# Editing a nanobody against large ribosomal subunit protein eL31

The target is large ribosomal subunit protein eL31 from the TACK group.

Target sequence: MSEEKEKSKSEEEKAVKAEAKKEIVEERIYTVPLSRAWIMPVTKRAPRAIRILKAFIKRHMKADEGSIVISNEVNEEIWSRGIEKPPRKIRVKAAKDKDGIVTVYLAEGD

Starting nanobody, numbered sequentially like the target: QLQLVESGGGLVQPGGSLRLSCEASGSNFRLYAMAWYRQAPGKQRELVAWISDQSFAGYADSVKGRFTISRDNAKNTVYLQMNSLRPEDTAIYYCAAEDLYSEDPIEHWGKGTPVTVSS

Computed backbone of the complex, before any changes:
């Protein structure tokens, strides 16, 4: 009774985890250089850093246009010191789902 | 090509409000980052507010808390709600767009809408 009950619960949890894993077909960690944004006039730096990040993910994950979602935590990291001072690099985790949508999160550590 | 038309500018008293609109014509509006810039006579054009294709907004320090940028992809329109206006906000306001996915980006600009904040 309890062994089969725990086995059934464990199988359900594995199925849920397997479904989540099947939705993510590719996951990579990158340290993305953003220093080229600093070439821009100060009022364009943070927007350019976002563009550099999207271009990097598009190329390295082979993402389609409009299929890259920058998470709020990444956006906030790039804008945290205002428009003029984006970070010179950012460490991210890019996760591609089965529909080809790549979501970009902050990764811990460099 | 994306065409941008601003509207909503005018004369307003200090402390007043205005809402600027920028309507885009053309395809793929949802892929563009949109921005409002302003330029006072004799000064460099400066970014006021920026909104990503995913609706994340960024602001110049001088307007934080007073201005709000938003977008409506169904109407191909970006807005700038300007509250608590000050005389130093007087400028021509320009809508701009940048394709976030193009390898050779062309900035698209509207013709501008003047805003005067004066008693």

All structures and all effects on binding described here are computed, not measured.

## Round 1: E98D and L100T

Problem: Is predicted binding diminished in the E98D/L100T variant?

Solution: Yes, diminished. In CDR3, D98 keeps the salt bridge to target R51, while T100 trades leucine's packing against target R51 and K54 for a hydrogen bond to K54. Binder Y101 loses its own bond to that lysine, and binder D99 sits near the like-charged target E65. Lost packing may matter, but neither edit is tested alone. The starting design stays.

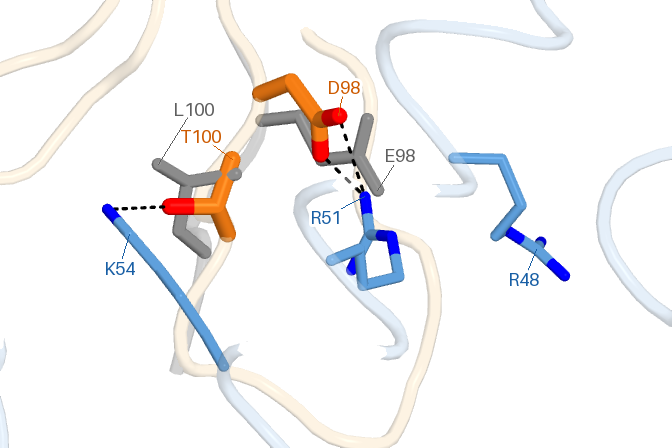
E98D and L100T, with old side chains gray, new ones orange, and target R48, R51 and K54 blue. Only one of the repeated predictions is pictured each time, with dashes for its possible hydrogen bonds; a bond that most other predictions lack is treated as absent in the text.

## Round 2: D53Y and S102K

Problem: Is the D53Y/S102K variant predicted to be the better binder?

Solution: No, predicted far worse. Originally, binder D53 forms a salt bridge with target K54, and the backbone of binder S102 hydrogen-bonds to target R51. The variant cannot be placed reliably, so losing the charge pair is only a possible cause.

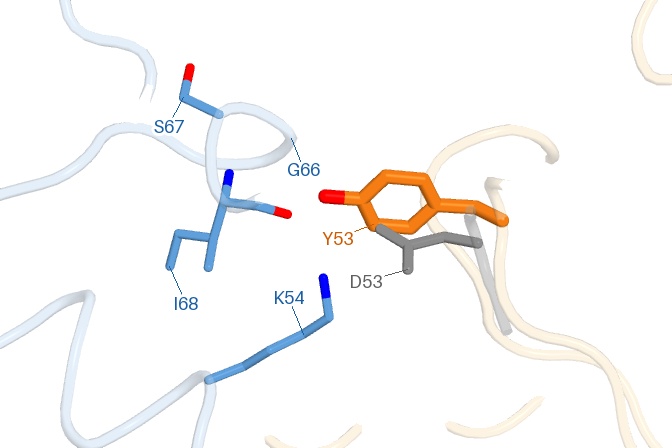
D53Y laid onto the earlier design's pose, near target K54, G66, S67 and I68.

## Round 3: W50L and Y59E

Problem: Up, down, or flat: how do W50L and Y59E affect predicted binding?

Solution: Down, sharply. In CDR2, W50 rests against target P47, I50 and W79, while Y59 only grazes W79. No dependable complex emerges for the variant. Less cover for this hydrophobic patch is a plausible cause, though Y59E may contribute.

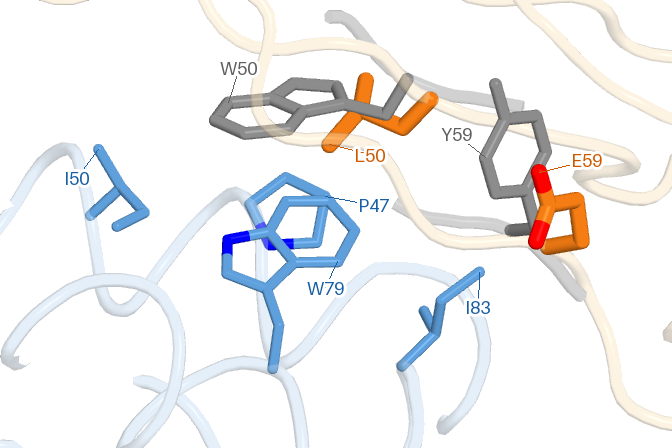
W50L and Y59E with target P47, I50, W79 and I83.

## Round 4: W50R and E103R

Problem: Classify W50R/E103R as affinity-enhancing, affinity-reducing, or neutral in the predictions.

Solution: Strongly affinity-reducing, as computed, with no trustworthy bound arrangement. One arginine replaces the ring covering the target's hydrophobic patch, and the other replaces a glutamate that brushes target R51. Either positive charge could be unwelcome.

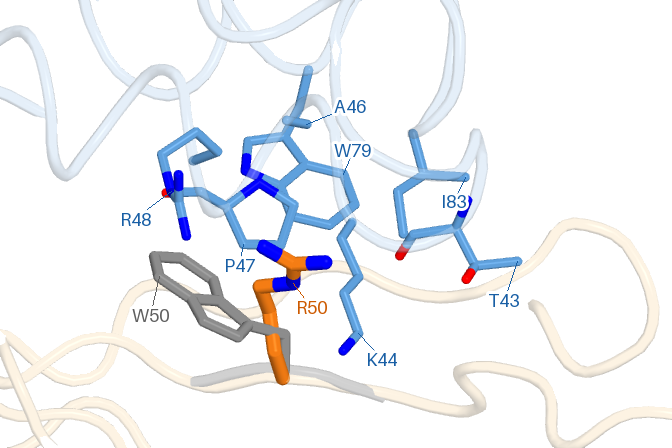
W50R laid onto the earlier design's pose, among target residues including P47, R48, W79 and I83.

## Round 5: D99Y

Problem: Can you tell whether D99Y damages the interface?

Solution: It does not; binding is predicted to benefit. Binder D99 hardly reaches target R51, whereas Y99 hydrogen-bonds to target E65. A long, neutral donor probably suits that carboxylate better than another acid does. Binder E98 and E103 gain salt bridges to target R48 and R59, respectively, though binder Y101 loses a bond to the target I68 backbone. D99Y is carried forward.

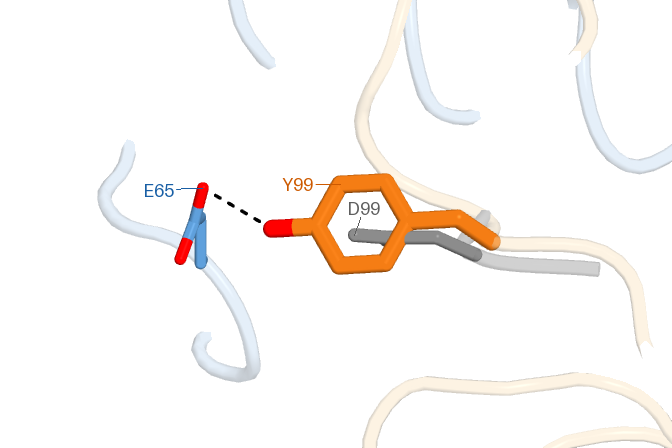
D99Y with target E65.

## Round 6: D53F

Problem: Is predicted binding diminished when D53F is added to the best design so far?

Solution: Yes, greatly diminished. Phenylalanine cannot replace aspartate's salt bridge to target K54, and the variant's placement is uncertain. Together with round 2, this single edit suggests that the site needs a small acid rather than an aromatic ring.

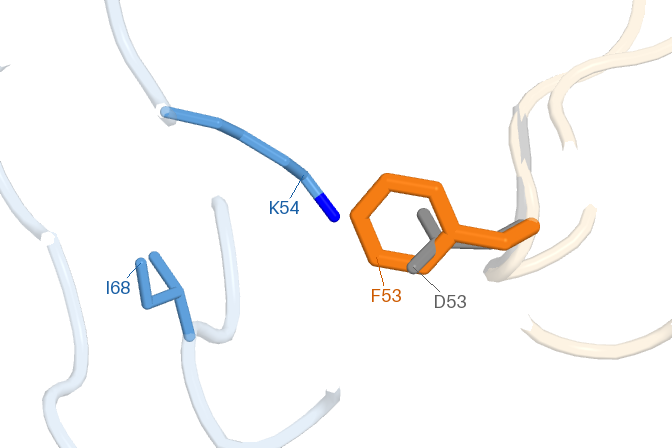
D53F laid onto the earlier design's pose, beside target K54 and I68.

## Round 7: L31R

Problem: Is the L31R variant predicted to be the better binder?

Solution: No, predicted worse. In CDR1, L31 lies against target E65. Arginine keeps that contact, adds a salt bridge and a hydrogen bond to the same residue's backbone, and reaches target G66. These apparently favorable contacts do not explain the result.

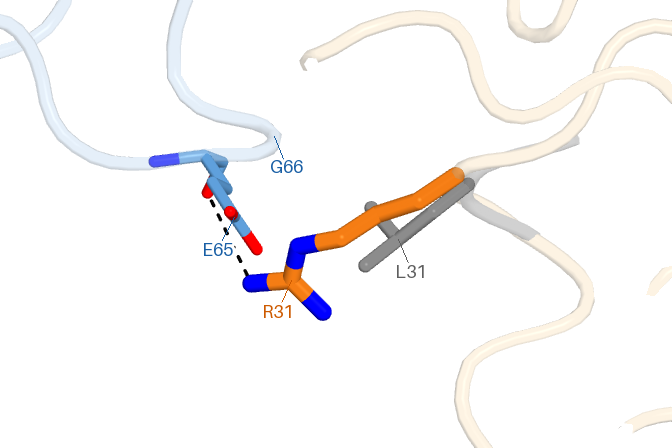
L31R with target E65 and G66.

## Round 8: L31Q

Problem: Up, down, or flat: how does L31Q affect predicted binding?

Solution: Down, by a wide margin. Glutamine only skims target E65 and G66, and binder L47 loses its packing against target T43, although the backbone of binder D104 gains a bond to target R51. Looser packing may account for part of the drop.

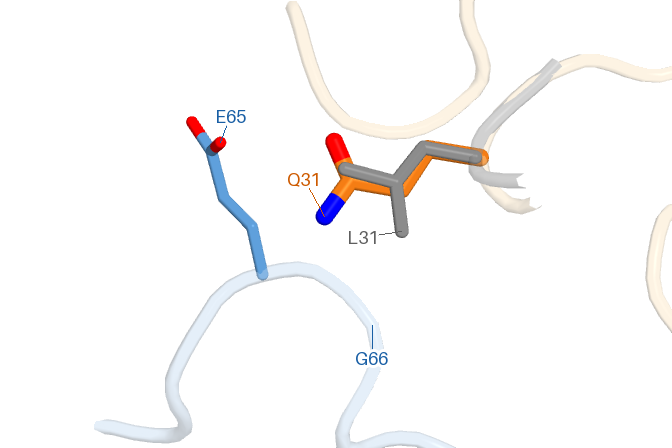
L31Q with target E65 and G66.

## Round 9: L100R

Problem: Is L100R expected to be affinity-enhancing, affinity-reducing, or neutral?

Solution: It is predicted to be strongly affinity-reducing. Binder L100 nestles against target R51 and K54, whose long side chains offer hydrocarbon surface beneath charged tips. Another positive charge would probably be repelled, but there is no reliable structure to check.

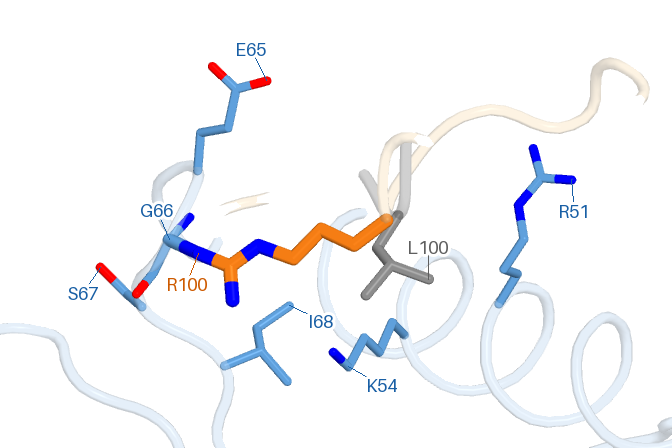
L100R with target R51, K54 and E65 through I68.

## Round 10: Y101H

Problem: Can you tell whether Y101H damages the interface?

Solution: It does; predicted binding suffers badly. Histidine still contacts target K54, E65 and G66, but lacks tyrosine's hydrogen bond to K54 and its packing against target I68. New contacts, including a bond to the target G66 backbone, apparently cannot replace the larger ring and its hydroxyl.

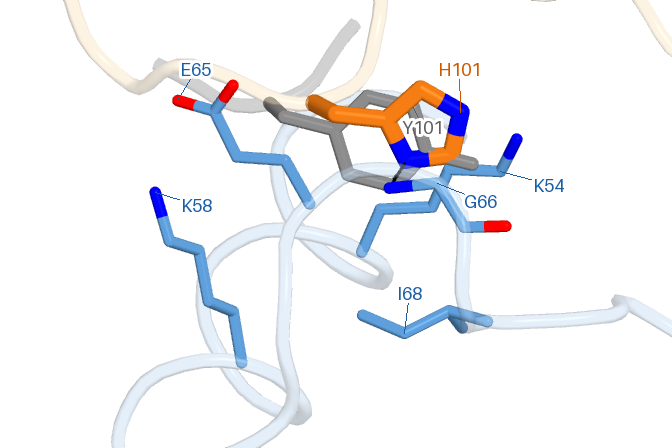
Y101H with target K54, K58, E65, G66 and I68.

## Round 11: Q54N

Problem: Is predicted binding diminished in the Q54N variant?

Solution: No, it is enhanced. Like glutamine, binder N54 touches target V69 and hydrogen-bonds to the target I70 backbone. It adds bonds to target K54 and the target I68 backbone, while binder L47 loses its packing against target T43. The shorter amide seems better placed to meet these polar groups. Q54N joins D99Y in the best design so far.

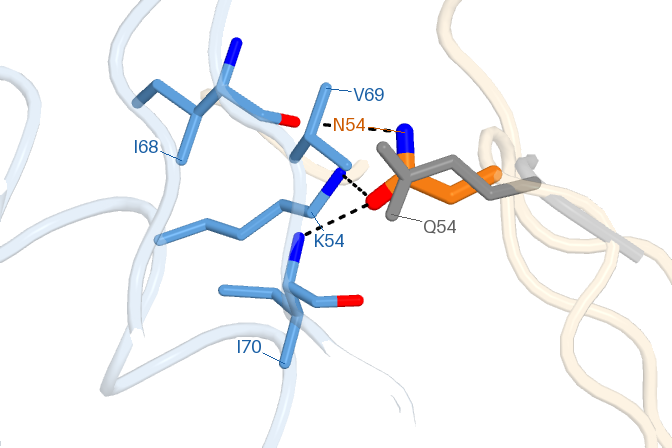
Q54N with target K54, I68, V69 and I70.

## Round 12: Y99K

Problem: Is the Y99K variant predicted to be the better binder?

Solution: No, predicted worse. Tyrosine's hydrogen bond to target E65 disappears, and lysine makes only glancing contact with target R51 and E65. An opposite charge that forms no salt bridge seems a poor exchange for a well-placed hydroxyl.

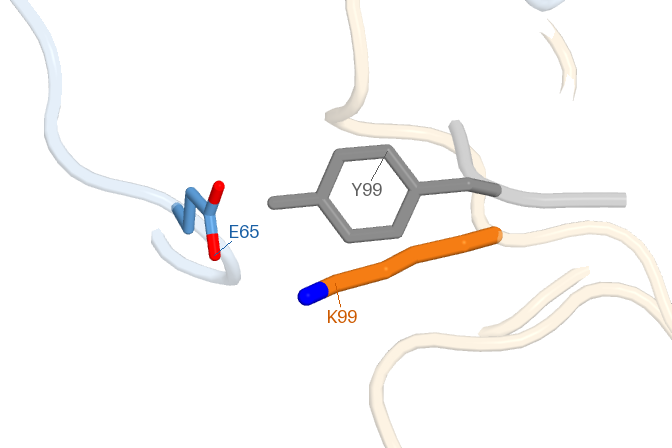
Y99K with target E65.

## Round 13: W50V

Problem: Up, down, or flat: how does W50V affect predicted binding?

Solution: Down. Valine still meets target P47 and W79 but no longer reaches target I50, and binder N54 loses its bond to target K54. Binder E98, P105 and E107 gain contacts with target R48, yet these apparently cannot offset thinner coverage of the hydrophobic patch.

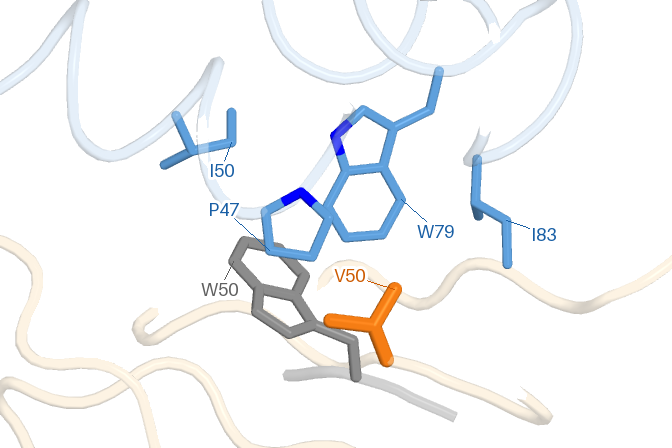
W50V with target P47, I50, W79 and I83.

## Round 14: G58A and D104W

Problem: Classify G58A/D104W as affinity-enhancing, affinity-reducing, or neutral in the predictions.

Solution: Affinity-enhancing, as computed. The methyl group of binder A58 sits against target W79, which glycine scarcely reaches. Binder W104, like the aspartate before it, only brushes target R51. In the framework, L47 gains contact with target W79, and Y37 packs against target T43 and bonds to its backbone. Fuller packing around W79 may help, but neither edit can be credited alone. Both are carried forward.

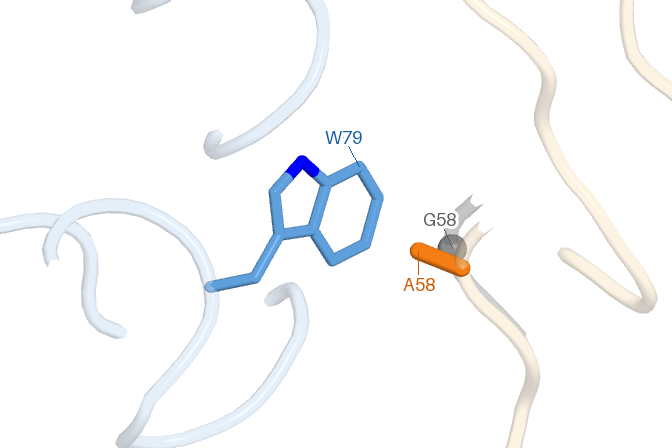
G58A with target W79.

## Round 15: L100W

Problem: Can you tell whether L100W damages the interface?

Solution: It does; predicted binding suffers heavily. Packing at this position shifts from target R51 and K54 to target I50 and K54. Binder Y101 and Y37 stop packing against target K54 and T43, respectively, and binder N54 loses its bond to the target I68 backbone. The bulky ring probably disturbs the fit that leucine allows.

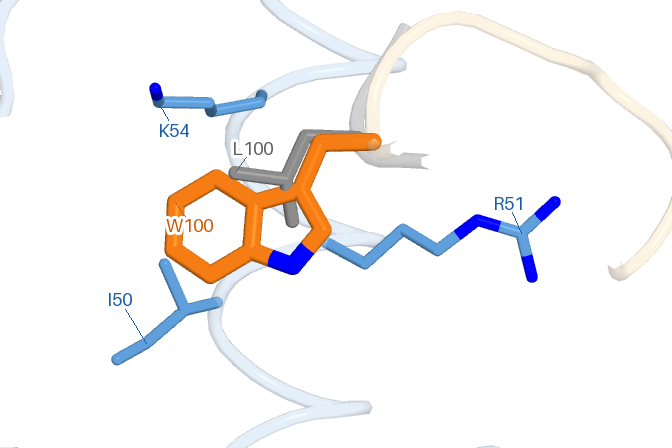
L100W with target I50, R51 and K54.

## Round 16: L31R

Problem: Is predicted binding diminished when L31R is tried on the updated design?

Solution: Yes, diminished again. Arginine keeps leucine's packing against target E65 and adds a salt bridge. However, binder N54 loses its bond to the target I68 backbone, and binder P105 and E107 lose contacts with target R48. Those losses may outweigh the gain here, though they do not explain round 7. Leucine stays.

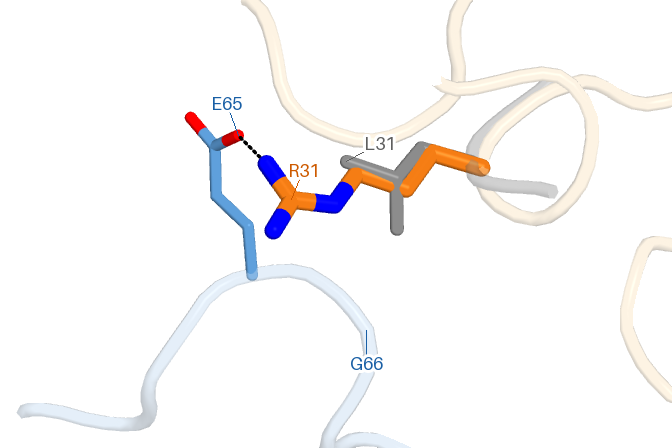
L31R with target E65 and G66.

## What this target wants from a binder

The best design overall carries Q54N, G58A, D99Y and D104W. It is predicted to bind far better than the start, and its interface is modelled with confidence.

Final sequence: QLQLVESGGGLVQPGGSLRLSCEASGSNFRLYAMAWYRQAPGKQRELVAWISDNSFAAYADSVKGRFTISRDNAKNTVYLQMNSLRPEDTAIYYCAAEYLYSEWPIEHWGKGTPVTVSS

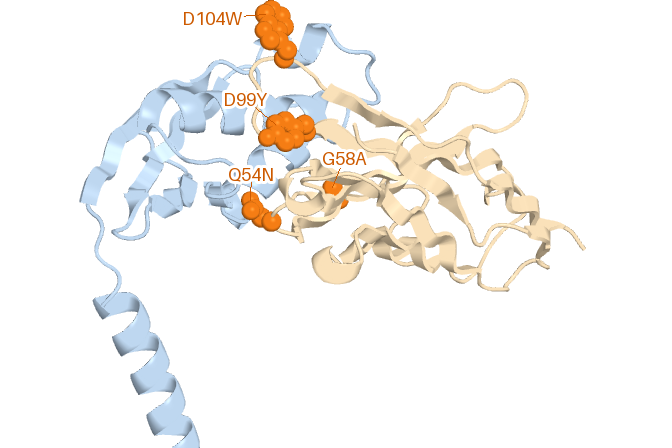
The whole final complex, with the target pale blue, the binder pale orange, and side chains that differ from the start as orange spheres.

The predictions favor acidic side chains facing the target's basic ones. Binder D53 pairs with target K54, binder E98 with target R48 and R51, binder E103 with target R59, and binder E107 with target K44 and R48.

For the hydrophobic surface around target W79, they favor a large aromatic at binder position 50, supported by binder L47, F56 and A58. Leucine is the preferred residue among those tried at binder positions 31 and 100. Neutral hydrogen-bonding groups of suitable reach complete the interface: binder N54 meets the backbone of target I68 and I70, binder Y99 meets target E65, and binder Y101 meets target K54.

The predictions argue against shrinking binder W50 or Y101, making D53 aromatic, or putting extra bulk or positive charge at L100. Near target E65, they disfavor arginine or glutamine at binder position 31 and lysine at 99, so an opposite charge alone is no guarantee of a better design.